The target was an HTH hxlR-type domain-containing protein from Rhodocyclales.

Target sequence: MPLRPKPATQPPLPHDCPLEDVLSLLAGAWTVQILWFLRAGPRRFGDLRRDLARVSTKVLTNRLRVMQAHGLLVRQVLPSNPPQVEYSLTALSRELEPVLNSMEAVARRLKQHRPPRQEG

Starting nanobody (VHH), numbered sequentially along the chain: QVQLVESGGRLVQTGGSLRLSCAASGDTFGLEAMGWFRQAPGKEREFVAAIILSDDSTYYADSVAGRFTISRDNAKNTVALQMNSLKPEDTAIYYCAADYSEDLLDEFEYWGQGTQVTVSS

Computed backbone of the complex, before any changes:
């Protein structure tokens, strides 16, 4: 229940803001790391799991499904018996690499201006 | 987190049939694959059959295709392996396995303790 008058002069939020959507997606667990490892080419599920040594298959499967649903990955079932599943980057997600590199460079400089992090 | 219990292994004669069962319990929501592997003495464990839980797609090793059938009972979190036309080379410990991944070639995360199947001549 609102207890105060309407806001007088606020700029409207963008409808369906694309930047917020992308940032929310990239903030998801393991998302940036998965994009990083897939830069070298397609990888099987087991290879990604080893790359992310602390991830359970449940967490990794859920994350990969979300990324695929948002157009970041292509899932391919290889013609083998038993079947193998590979993941690779879409053309769209490869366009994020320079953006992520720029963000990493800035993040490194921001870390230099902060107190030392807690261990543990 | 996922416990698998196999049952049904026993001694049968060549040409006979046998049905193995595997019950999954624990954190079963989200499992994507269940299957059967076997290991004969002195040999590496080998793939036998698998089922994808989202669409019931089934896959079989060439050595058992046409003789074995994998199936599931959605109400019981149970998979079964119907083994017909058994041969002495089918003698092995049969292991149930389950995973959250659909990649069936590599490391399933969860395994049962195995059930012995022996096919006599």
């Amino acid at each position: 229940m609102p207890l105060r008058p309407k806001p007088a002069t606020q700029p409207p939020l963008p409808h369906d803001c694309p930047l917020e959507d992308v940032l929310s997606l990239l903030a998801g667990a393991w998302t940036v790391q998965i994009l990083w490892f897939l830069r070298a080419g397609p990888r099987r599920f087991g290879d990604l799991r080893r790359d992310l040594a602390r991830v359970s298959t449940k967490v990794l499967t859920n994350r990969l499904r979300v990324m695929q649903a948002h157009g970041l990955l292509v899932r391919q079932v290889l013609p083998s018996n038993p079947p193998q599943v590979e993941y690779s980057l879409t053309a769209l997600s490869r366009e994020l690499e320079p953006v992520l590199n720029s963000m990493e460079a800035v993040a490194r400089r921001l870390k230099q201006h902060r107190p030392p992090r807690q261990e543990g | 987190q996922v416990q698998l219990v196999e049952s049904g292994g026993r001694l049968v004669q060549t040409g006979g049939s046998l049905r193995l069962s595997c019950a999954a319990s624990g954190d079963t929501f989200g499992l994507e694959a269940m299957g059967w592997f076997r290991q004969a003495p002195g040999k590496e464990r080998e793939f036998v059959a698998a089922i994808i839980l989202s669409d019931d797609s089934t896959y079989y090793a060439d050595s058992v295709a046409g003789r074995f059938t994998i199936s599931r009972d959605n109400a019981k979190n149970t998979v079964a392996l119907q083994m017909n036309s058994l041969k002495p080379e089918d003698t092995a410990i049969y292991y149930c396995a389950a995973d959250y991944s659909e990649d069936l070639l590599d490391e399933f995360e969860y395994w049962g303790q195995g059930t012995q199947v022996t096919v006599s001549s």

All structures and binding outcomes here were predicted, not measured.

## Trial 1: E32Y/E109S

Binder E32, in CDR1, formed a salt bridge with target R65. E109, in CDR3, paired with target R49 and hydrogen-bonded to T57. With E32Y/E109S, the binder was expected to bind about as tightly, and the starting design remained the baseline.

Y32 only grazed target R65 and R75, while S109 hydrogen-bonded to R49 and T57. New salt bridges from binder E102 to target R65 and from binder D103 to target R44 may have offset the lost charges.

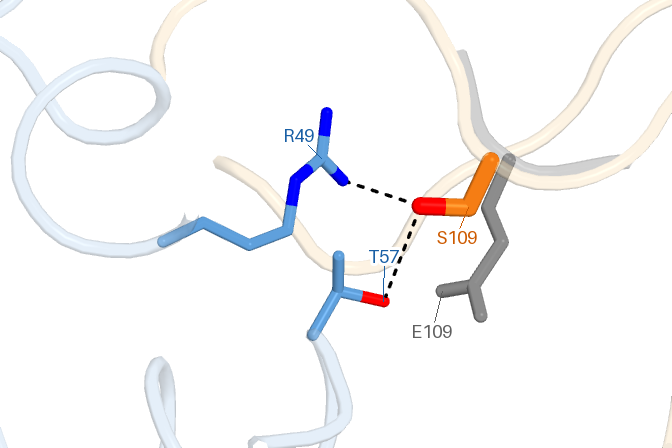
E109S beside target R49 and T57, with the old side chain gray, the new one orange and target residues blue. Only one of the repeated predictions is pictured each time, with dashes for its possible hydrogen bonds; the text follows the consensus of the predictions, so the two can differ.

## Trial 2: Y100R/D106Y

In CDR3, Y100 lay against target K58 and D106 formed a salt bridge with target R44. With Y100R/D106Y introduced, predicted affinity fell, and the pair was dropped.

The variant had no reliable placement on the target. Adding a positive charge near a lysine while removing an arginine's acidic partner probably suited this basic surface poorly.

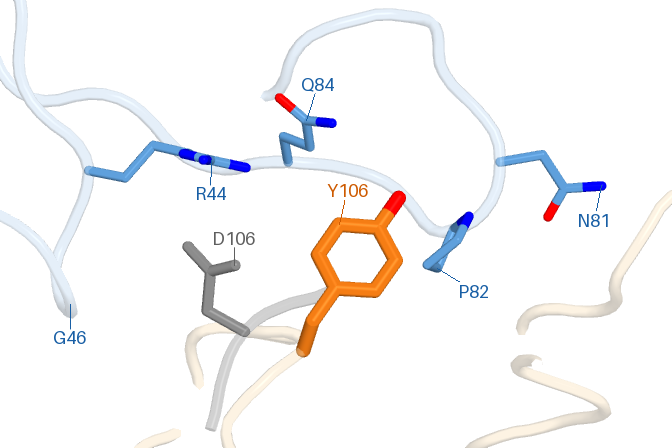
D106Y with target R44, G46, N81, P82 and Q84.

## Trial 3: F29W/D103W/L104V

Binder F29, in CDR1, brushed target K58. In CDR3, D103 rested against target F45 and V85, and L104 made no consistent contact. Modelled binding suffered under F29W/D103W/L104V, so the baseline stood.

No dependable complex emerged. Tryptophan may have been too bulky for the space at 103, though the other mutations could also have contributed.

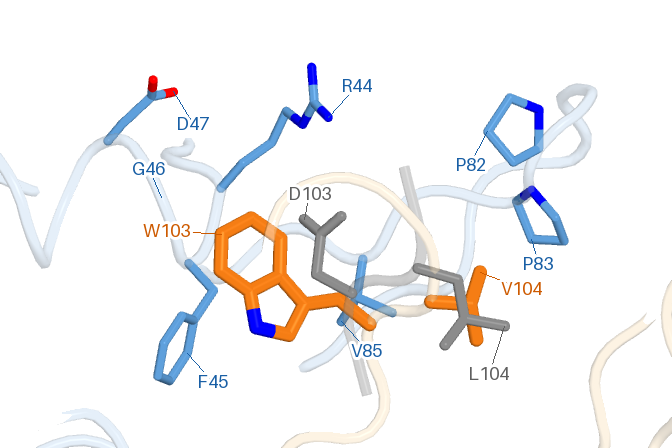
D103W and L104V near target R44, F45, V85 and their neighbors.

## Trial 4: Y100H/E107D

Binder Y100 leaned on target K58, and E107, also in CDR3, paired with target R50. Y100H/E107D improved predicted binding and became the baseline.

H100 kept the contact with K58, while D107 paired with target R54 instead. Binder D103 now also formed a salt bridge with target R75 and hydrogen-bonded to Y87. A smaller ring and a shorter acid may have let the loop seat better, but their contributions were not separated.

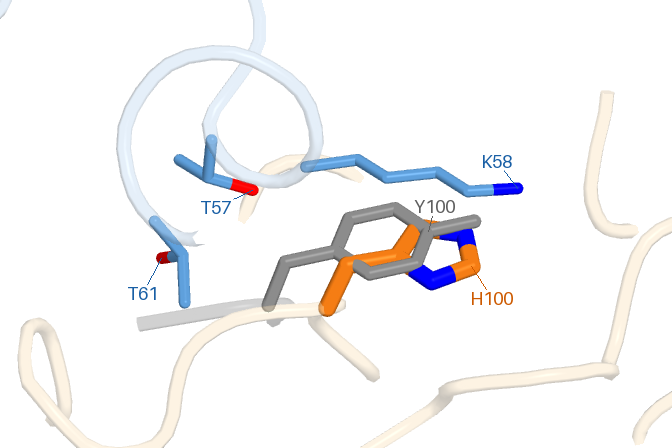
Y100H with target T57, K58 and T61.

## Trial 5: Y59S/D103S

Binder Y59, in CDR2, covered target P83. D103 sat against target F45, V85 and Y87, with polar links to R75 and Y87. I read Y59S/D103S as a large loss for predicted binding, and it was not kept.

The model could not settle on a binding position. Serine offers neither a ring to lay over proline nor a charge to meet arginine, so both sites plausibly weakened.

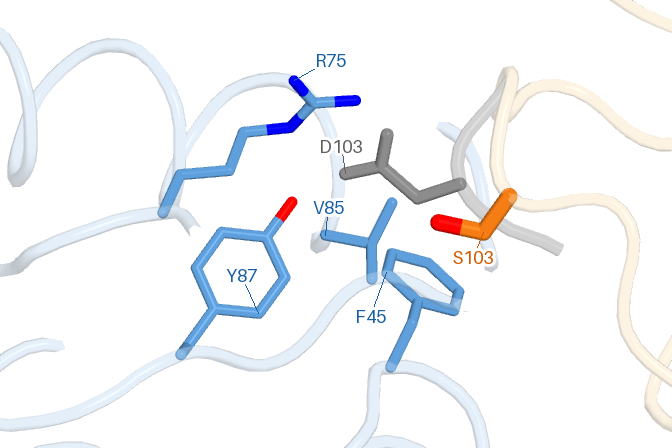
D103S among target F45, R75, V85 and Y87.

## Trial 6: L105V/E109S

Binder L105, in CDR3, nestled against target P82 and P83, and E109 hydrogen-bonded to target T57. With L105V/E109S, the binder was expected to bind far less tightly. The baseline was unchanged.

The complex was too uncertain to interpret. Because E109S had been tolerated in trial 1, suspicion fell on valine's shorter reach toward the prolines, although that earlier test had a different background and partner mutation.

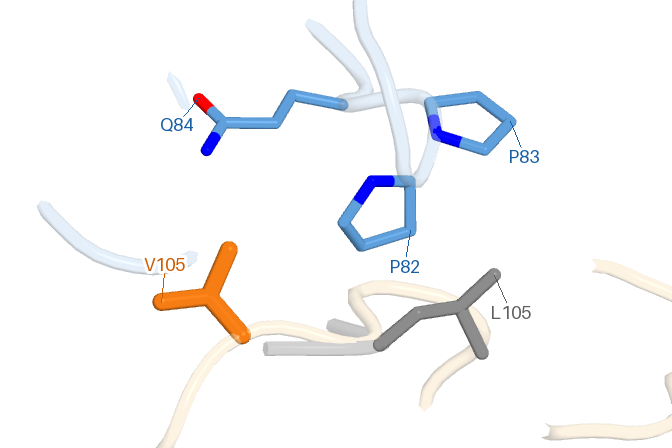
L105V laid onto the earlier design's pose, with target P82, P83 and Q84.

## Trial 7: Y59K/E109R

Binder Y59 contacted target P83, and E109 accepted a hydrogen bond from target T57. Once Y59K/E109R was introduced, computed affinity fell, and the variant was set aside.

K59 still reached P83, but R109 placed a positive charge close to target R49, making repulsion a likely cause. Binder D99 also lost its hydrogen bond to T57, and a regained salt bridge between binder D106 and target R44 evidently did not compensate.

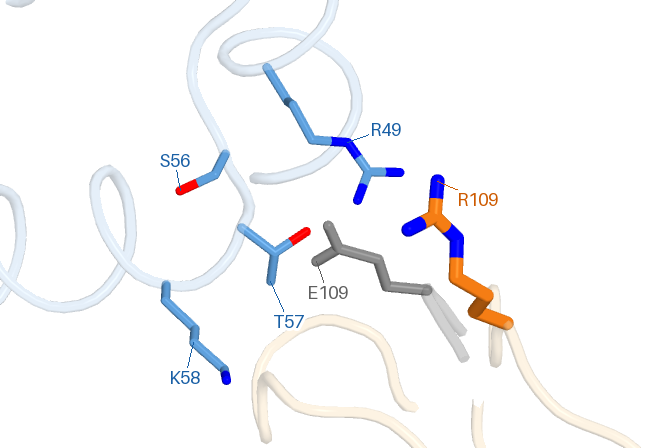
E109R with target R49, S56, T57 and K58.

## Trial 8: F29Q/E109Y

Binder F29 lay at the fringe of target K58, while E109 held its hydrogen bond to target T57. On F29Q/E109Y, the prediction was that binding suffered badly, and neither mutation was retained.

No trustworthy arrangement was found. Since F29 contributed little direct contact, swapping the acid near target R49 for a bulky neutral ring seemed the likelier problem.

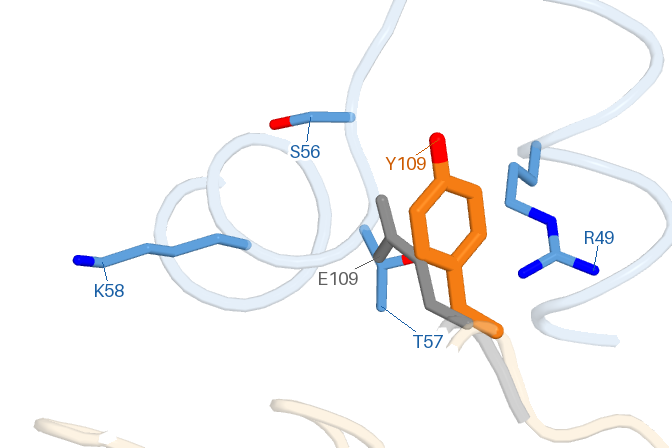
E109Y alongside target R49, S56, T57 and K58.

## Trial 9: S101P/L105F

Binder S101, in CDR3, touched target F45 and hydrogen-bonded to T61. L105 lay on target P82 and P83. S101P/L105F greatly weakened predicted binding, leaving the baseline in place.

The binder's position became uncertain. Proline lacks a hydrogen-bonding side chain and constrains the backbone, while phenylalanine may have fitted the target prolines poorly. Either could explain the result.

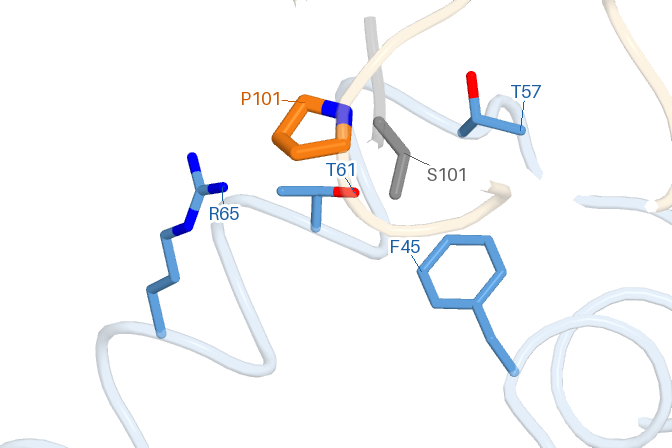
S101P laid onto the earlier design's pose, with target F45, T57, T61 and R65.

## Trial 10: Y59L/S101N/F108I

Binder Y59 met target P83, S101 met target F45 and T61, and F108, in CDR3, had no lasting target contact. As I saw it, Y59L/S101N/F108I was a major loss for modelled binding, and it was discarded.

There was no credible complex to inspect. Losing the ring over P83 was one possible cause, but the three mutations could not be disentangled.

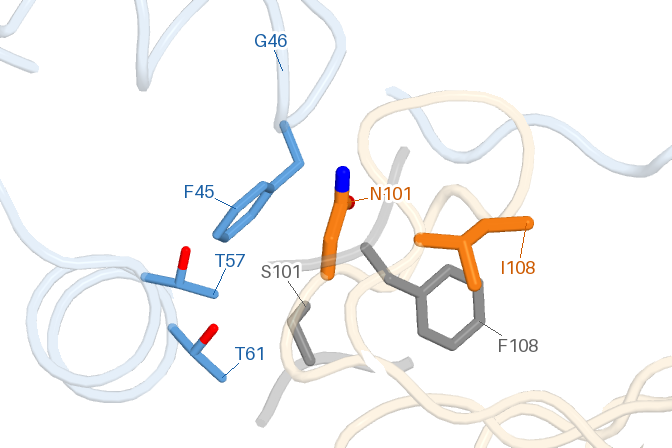
S101N and F108I with target F45, G46, T57 and T61.

## Trial 11: E102D/D103Y

Binder E102 and D103, neighbors in CDR3, both formed salt bridges with target R75. D103 also contacted target F45, V85 and Y87. With E102D/D103Y, the binder was expected to bind much less tightly, so the baseline stayed.

No placement was convincing. Shortening one acid and replacing the other with a large ring may have left R75 without a well-positioned partner.

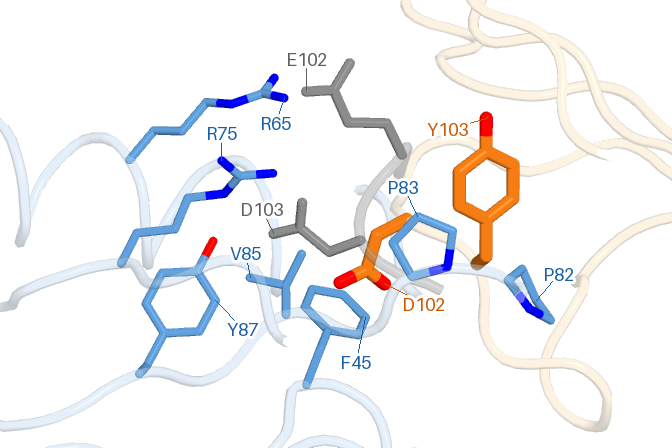
E102D and D103Y laid onto the earlier design's pose, with target residues including F45, R75, V85 and Y87.

## Trial 12: D56G/Y59L/S101N

Binder D56, in CDR2, had no regular contact with the target. Y59 rested on target P83, and S101 touched target F45 and hydrogen-bonded to T61. With D56G/Y59L/S101N in place, predicted affinity fell sharply, and the set was rejected.

Again the binding geometry was unresolved. This variant shared Y59L/S101N with trial 10, which pointed toward one or both of those mutations.

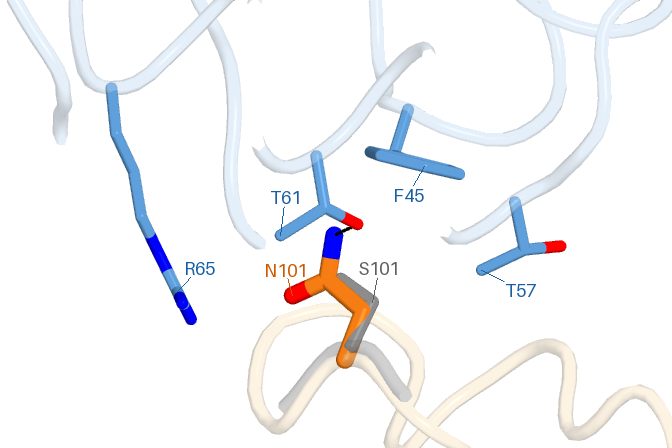
S101N with target F45, T57, T61 and R65.

## Trial 13: S101N

Here only binder S101 changed, altering the side chain that met target F45 and T61. Computed binding suffered with S101N, and the trial 4 design remained the baseline.

The complex was again uncertain, so contacts offered no explanation. Asparagine alone was unfavorable in this background, but the drop was smaller than in trials 10 and 12, suggesting that Y59L or its companions had added to those losses.

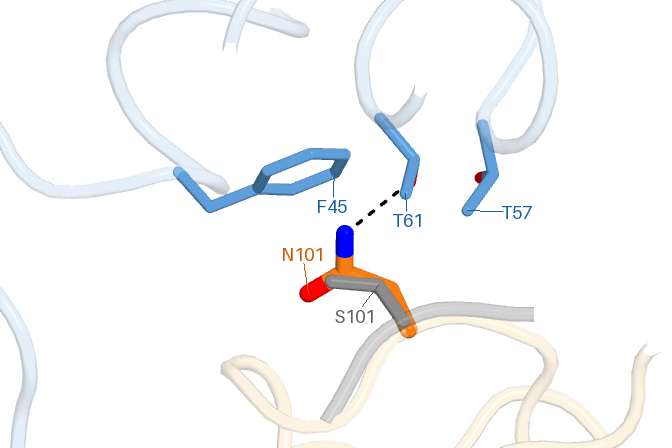
S101N beside target F45, T57 and T61.

## Trial 14: F29D/L104A/F108I

Binder F29 skimmed target K58, L104 by now rested on target F45, and F108 made no persistent contact. F29D/L104A/F108I improved predicted binding and was carried forward as the baseline.

D29 still only skimmed K58, and I108 stayed out of steady contact. A104 touched both F45 and target T57, binder S101 settled against target T57 and T61, and framework F47 reached target N81. Smaller side chains may have let CDR3 approach more closely, and D29 may have suited the basic surroundings, but no single mutation could be credited.

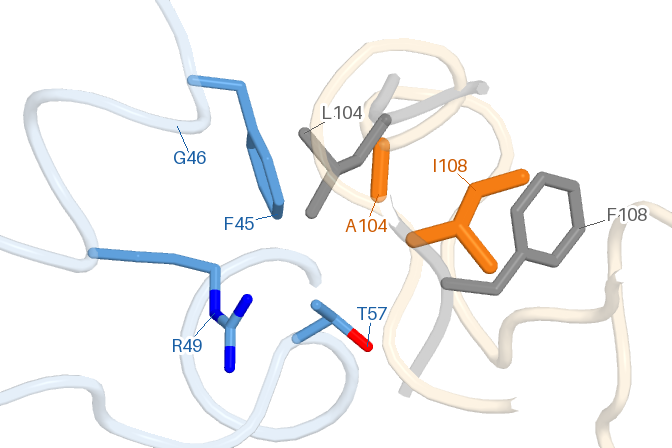
L104A and F108I with target F45, G46, R49 and T57.

## Trial 15: Y59R/D99N/D106S

Binder Y59 lay on target P83. In CDR3, D99 touched and hydrogen-bonded to target T57, while D106 paired with target R44 and contacted Q84. I took Y59R/D99N/D106S as a loss for predicted binding, and the baseline was kept.

R59 retained the P83 contact, but N99 had no steady partner and S106 merely brushed target P82 and Q84. Despite new links elsewhere to target K58 and R50, removing two acids and adding an arginine probably worsened the charge match.

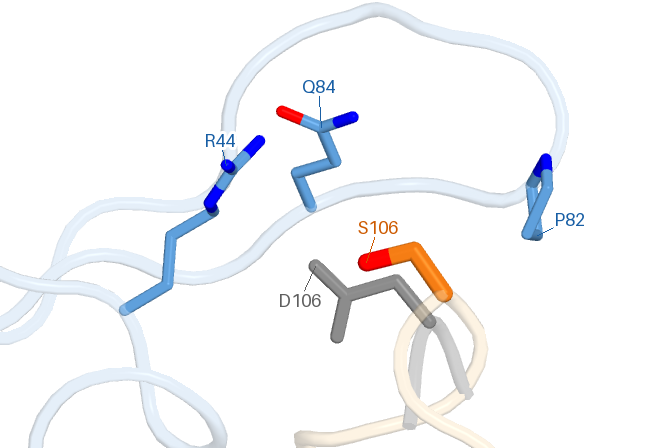
D106S with target R44, P82 and Q84.

## Trial 16: D99T/D103S

Binder D99 engaged target T57. D103 lay against target F45, V85 and Y87, and bonded to R75 and Y87. With D99T/D103S, the binder was expected to bind far less tightly, and the pair was abandoned.

T99 lost steady contact, and S103 kept only F45. The salt bridge between binder E109 and target R49 also disappeared. The short neutral replacements apparently could not sustain the polar network around the loop.

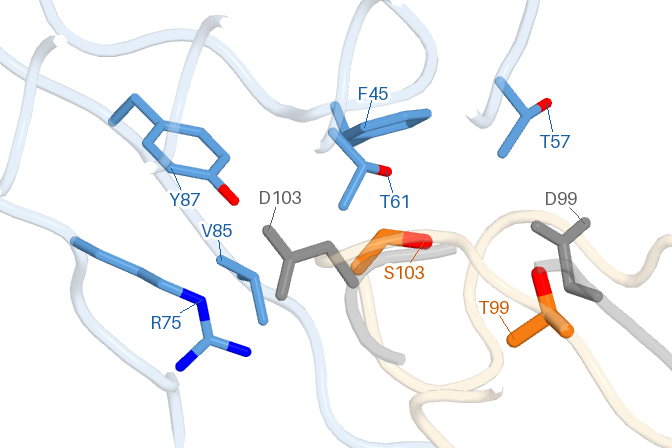
D99T and D103S with target F45, T57, T61, R75, V85 and Y87.

## Trial 17: S101D/L105F

Binder S101 sat against target T57 and T61, hydrogen-bonding to the latter, and L105 contacted target P82 and P83. With S101D/L105F introduced, modelled affinity fell steeply, so the baseline stood.

No reliable structure resulted. L105F had also featured in trial 9, making it a suspect, though enclosing a charge beside the target threonines could have been costly too.

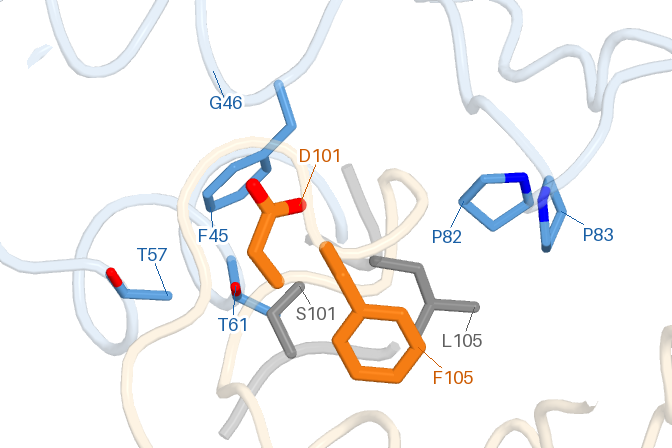
S101D and L105F with target residues including T57, T61, P82 and P83.

## Trial 18: S101N

Binder S101, still against target T57 and T61, was mutated alone, now in the background containing F29D/L104A/F108I. Predicted binding improved with S101N, which became the baseline.

N101 hydrogen-bonded to T61 and lay against target F45. Binder D27 gained a salt bridge and D29 a backbone hydrogen bond, both to target K58, while binder D99 switched from T57 to target R49. The contrast with trial 13 suggested that the intervening mutations, perhaps the smaller residue at 104, had made room for asparagine.

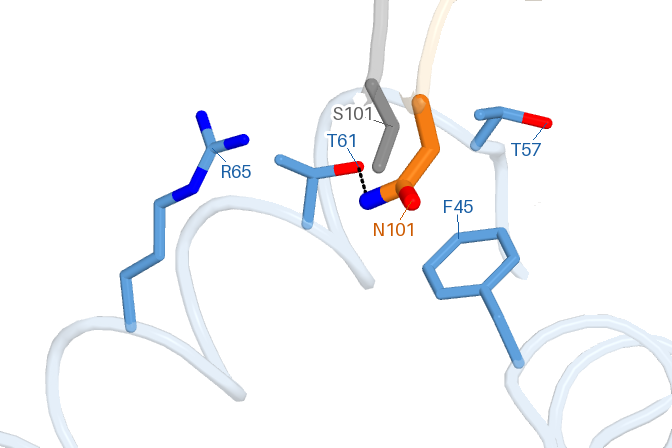
S101N among target F45, T57, T61 and R65.

## What the predictions favored

The best design came from trial 18. It carried F29D/Y100H/S101N/L104A/E107D/F108I and was predicted to bind far better than the start, with a confidently modelled interface.

Final sequence: QVQLVESGGRLVQTGGSLRLSCAASGDTDGLEAMGWFRQAPGKEREFVAAIILSDDSTYYADSVAGRFTISRDNAKNTVALQMNSLKPEDTAIYYCAADHNEDALDDIEYWGQGTQVTVSS

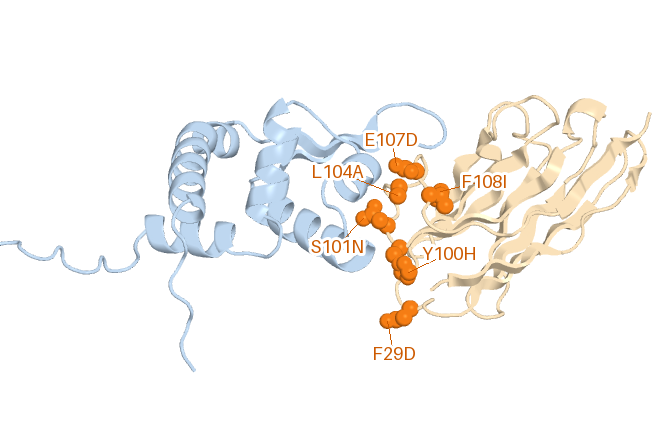
The final complex, with the target pale blue, the binder pale orange and side chains that differ from the start as orange spheres.

The predictions favored an acidic binder, with CDR3 carrying most of the interface. Binder E102 and D103 paired with target R75, D106 with R44, D107 with R50, and D99 and E109 with R49. From CDR1, D27 met target K58 and E32 met R65, although E32Y/E109S had been tolerated in the starting design.

Among these charges, shape mattered too. Binder D103 fitted against target V85 and Y87, H100 against T57 and K58, and N101 against F45 and T61. The target loop from N81 to P83 was met by nonpolar surfaces from binder F47, Y59 and L105, plus a backbone hydrogen bond from Y60. Every variant replacing Y59, D103 or L105 was predicted to bind less well, though each carried other mutations.

On this evidence, the predictions favored keeping tyrosine at 59, aspartate at 103 and leucine at 105, and avoiding added positive charge, lost CDR3 acids or bulky replacements within that loop. At 101 they favored a neutral hydrogen-bonding side chain, with asparagine preferred only once D29, A104 and I108 were present.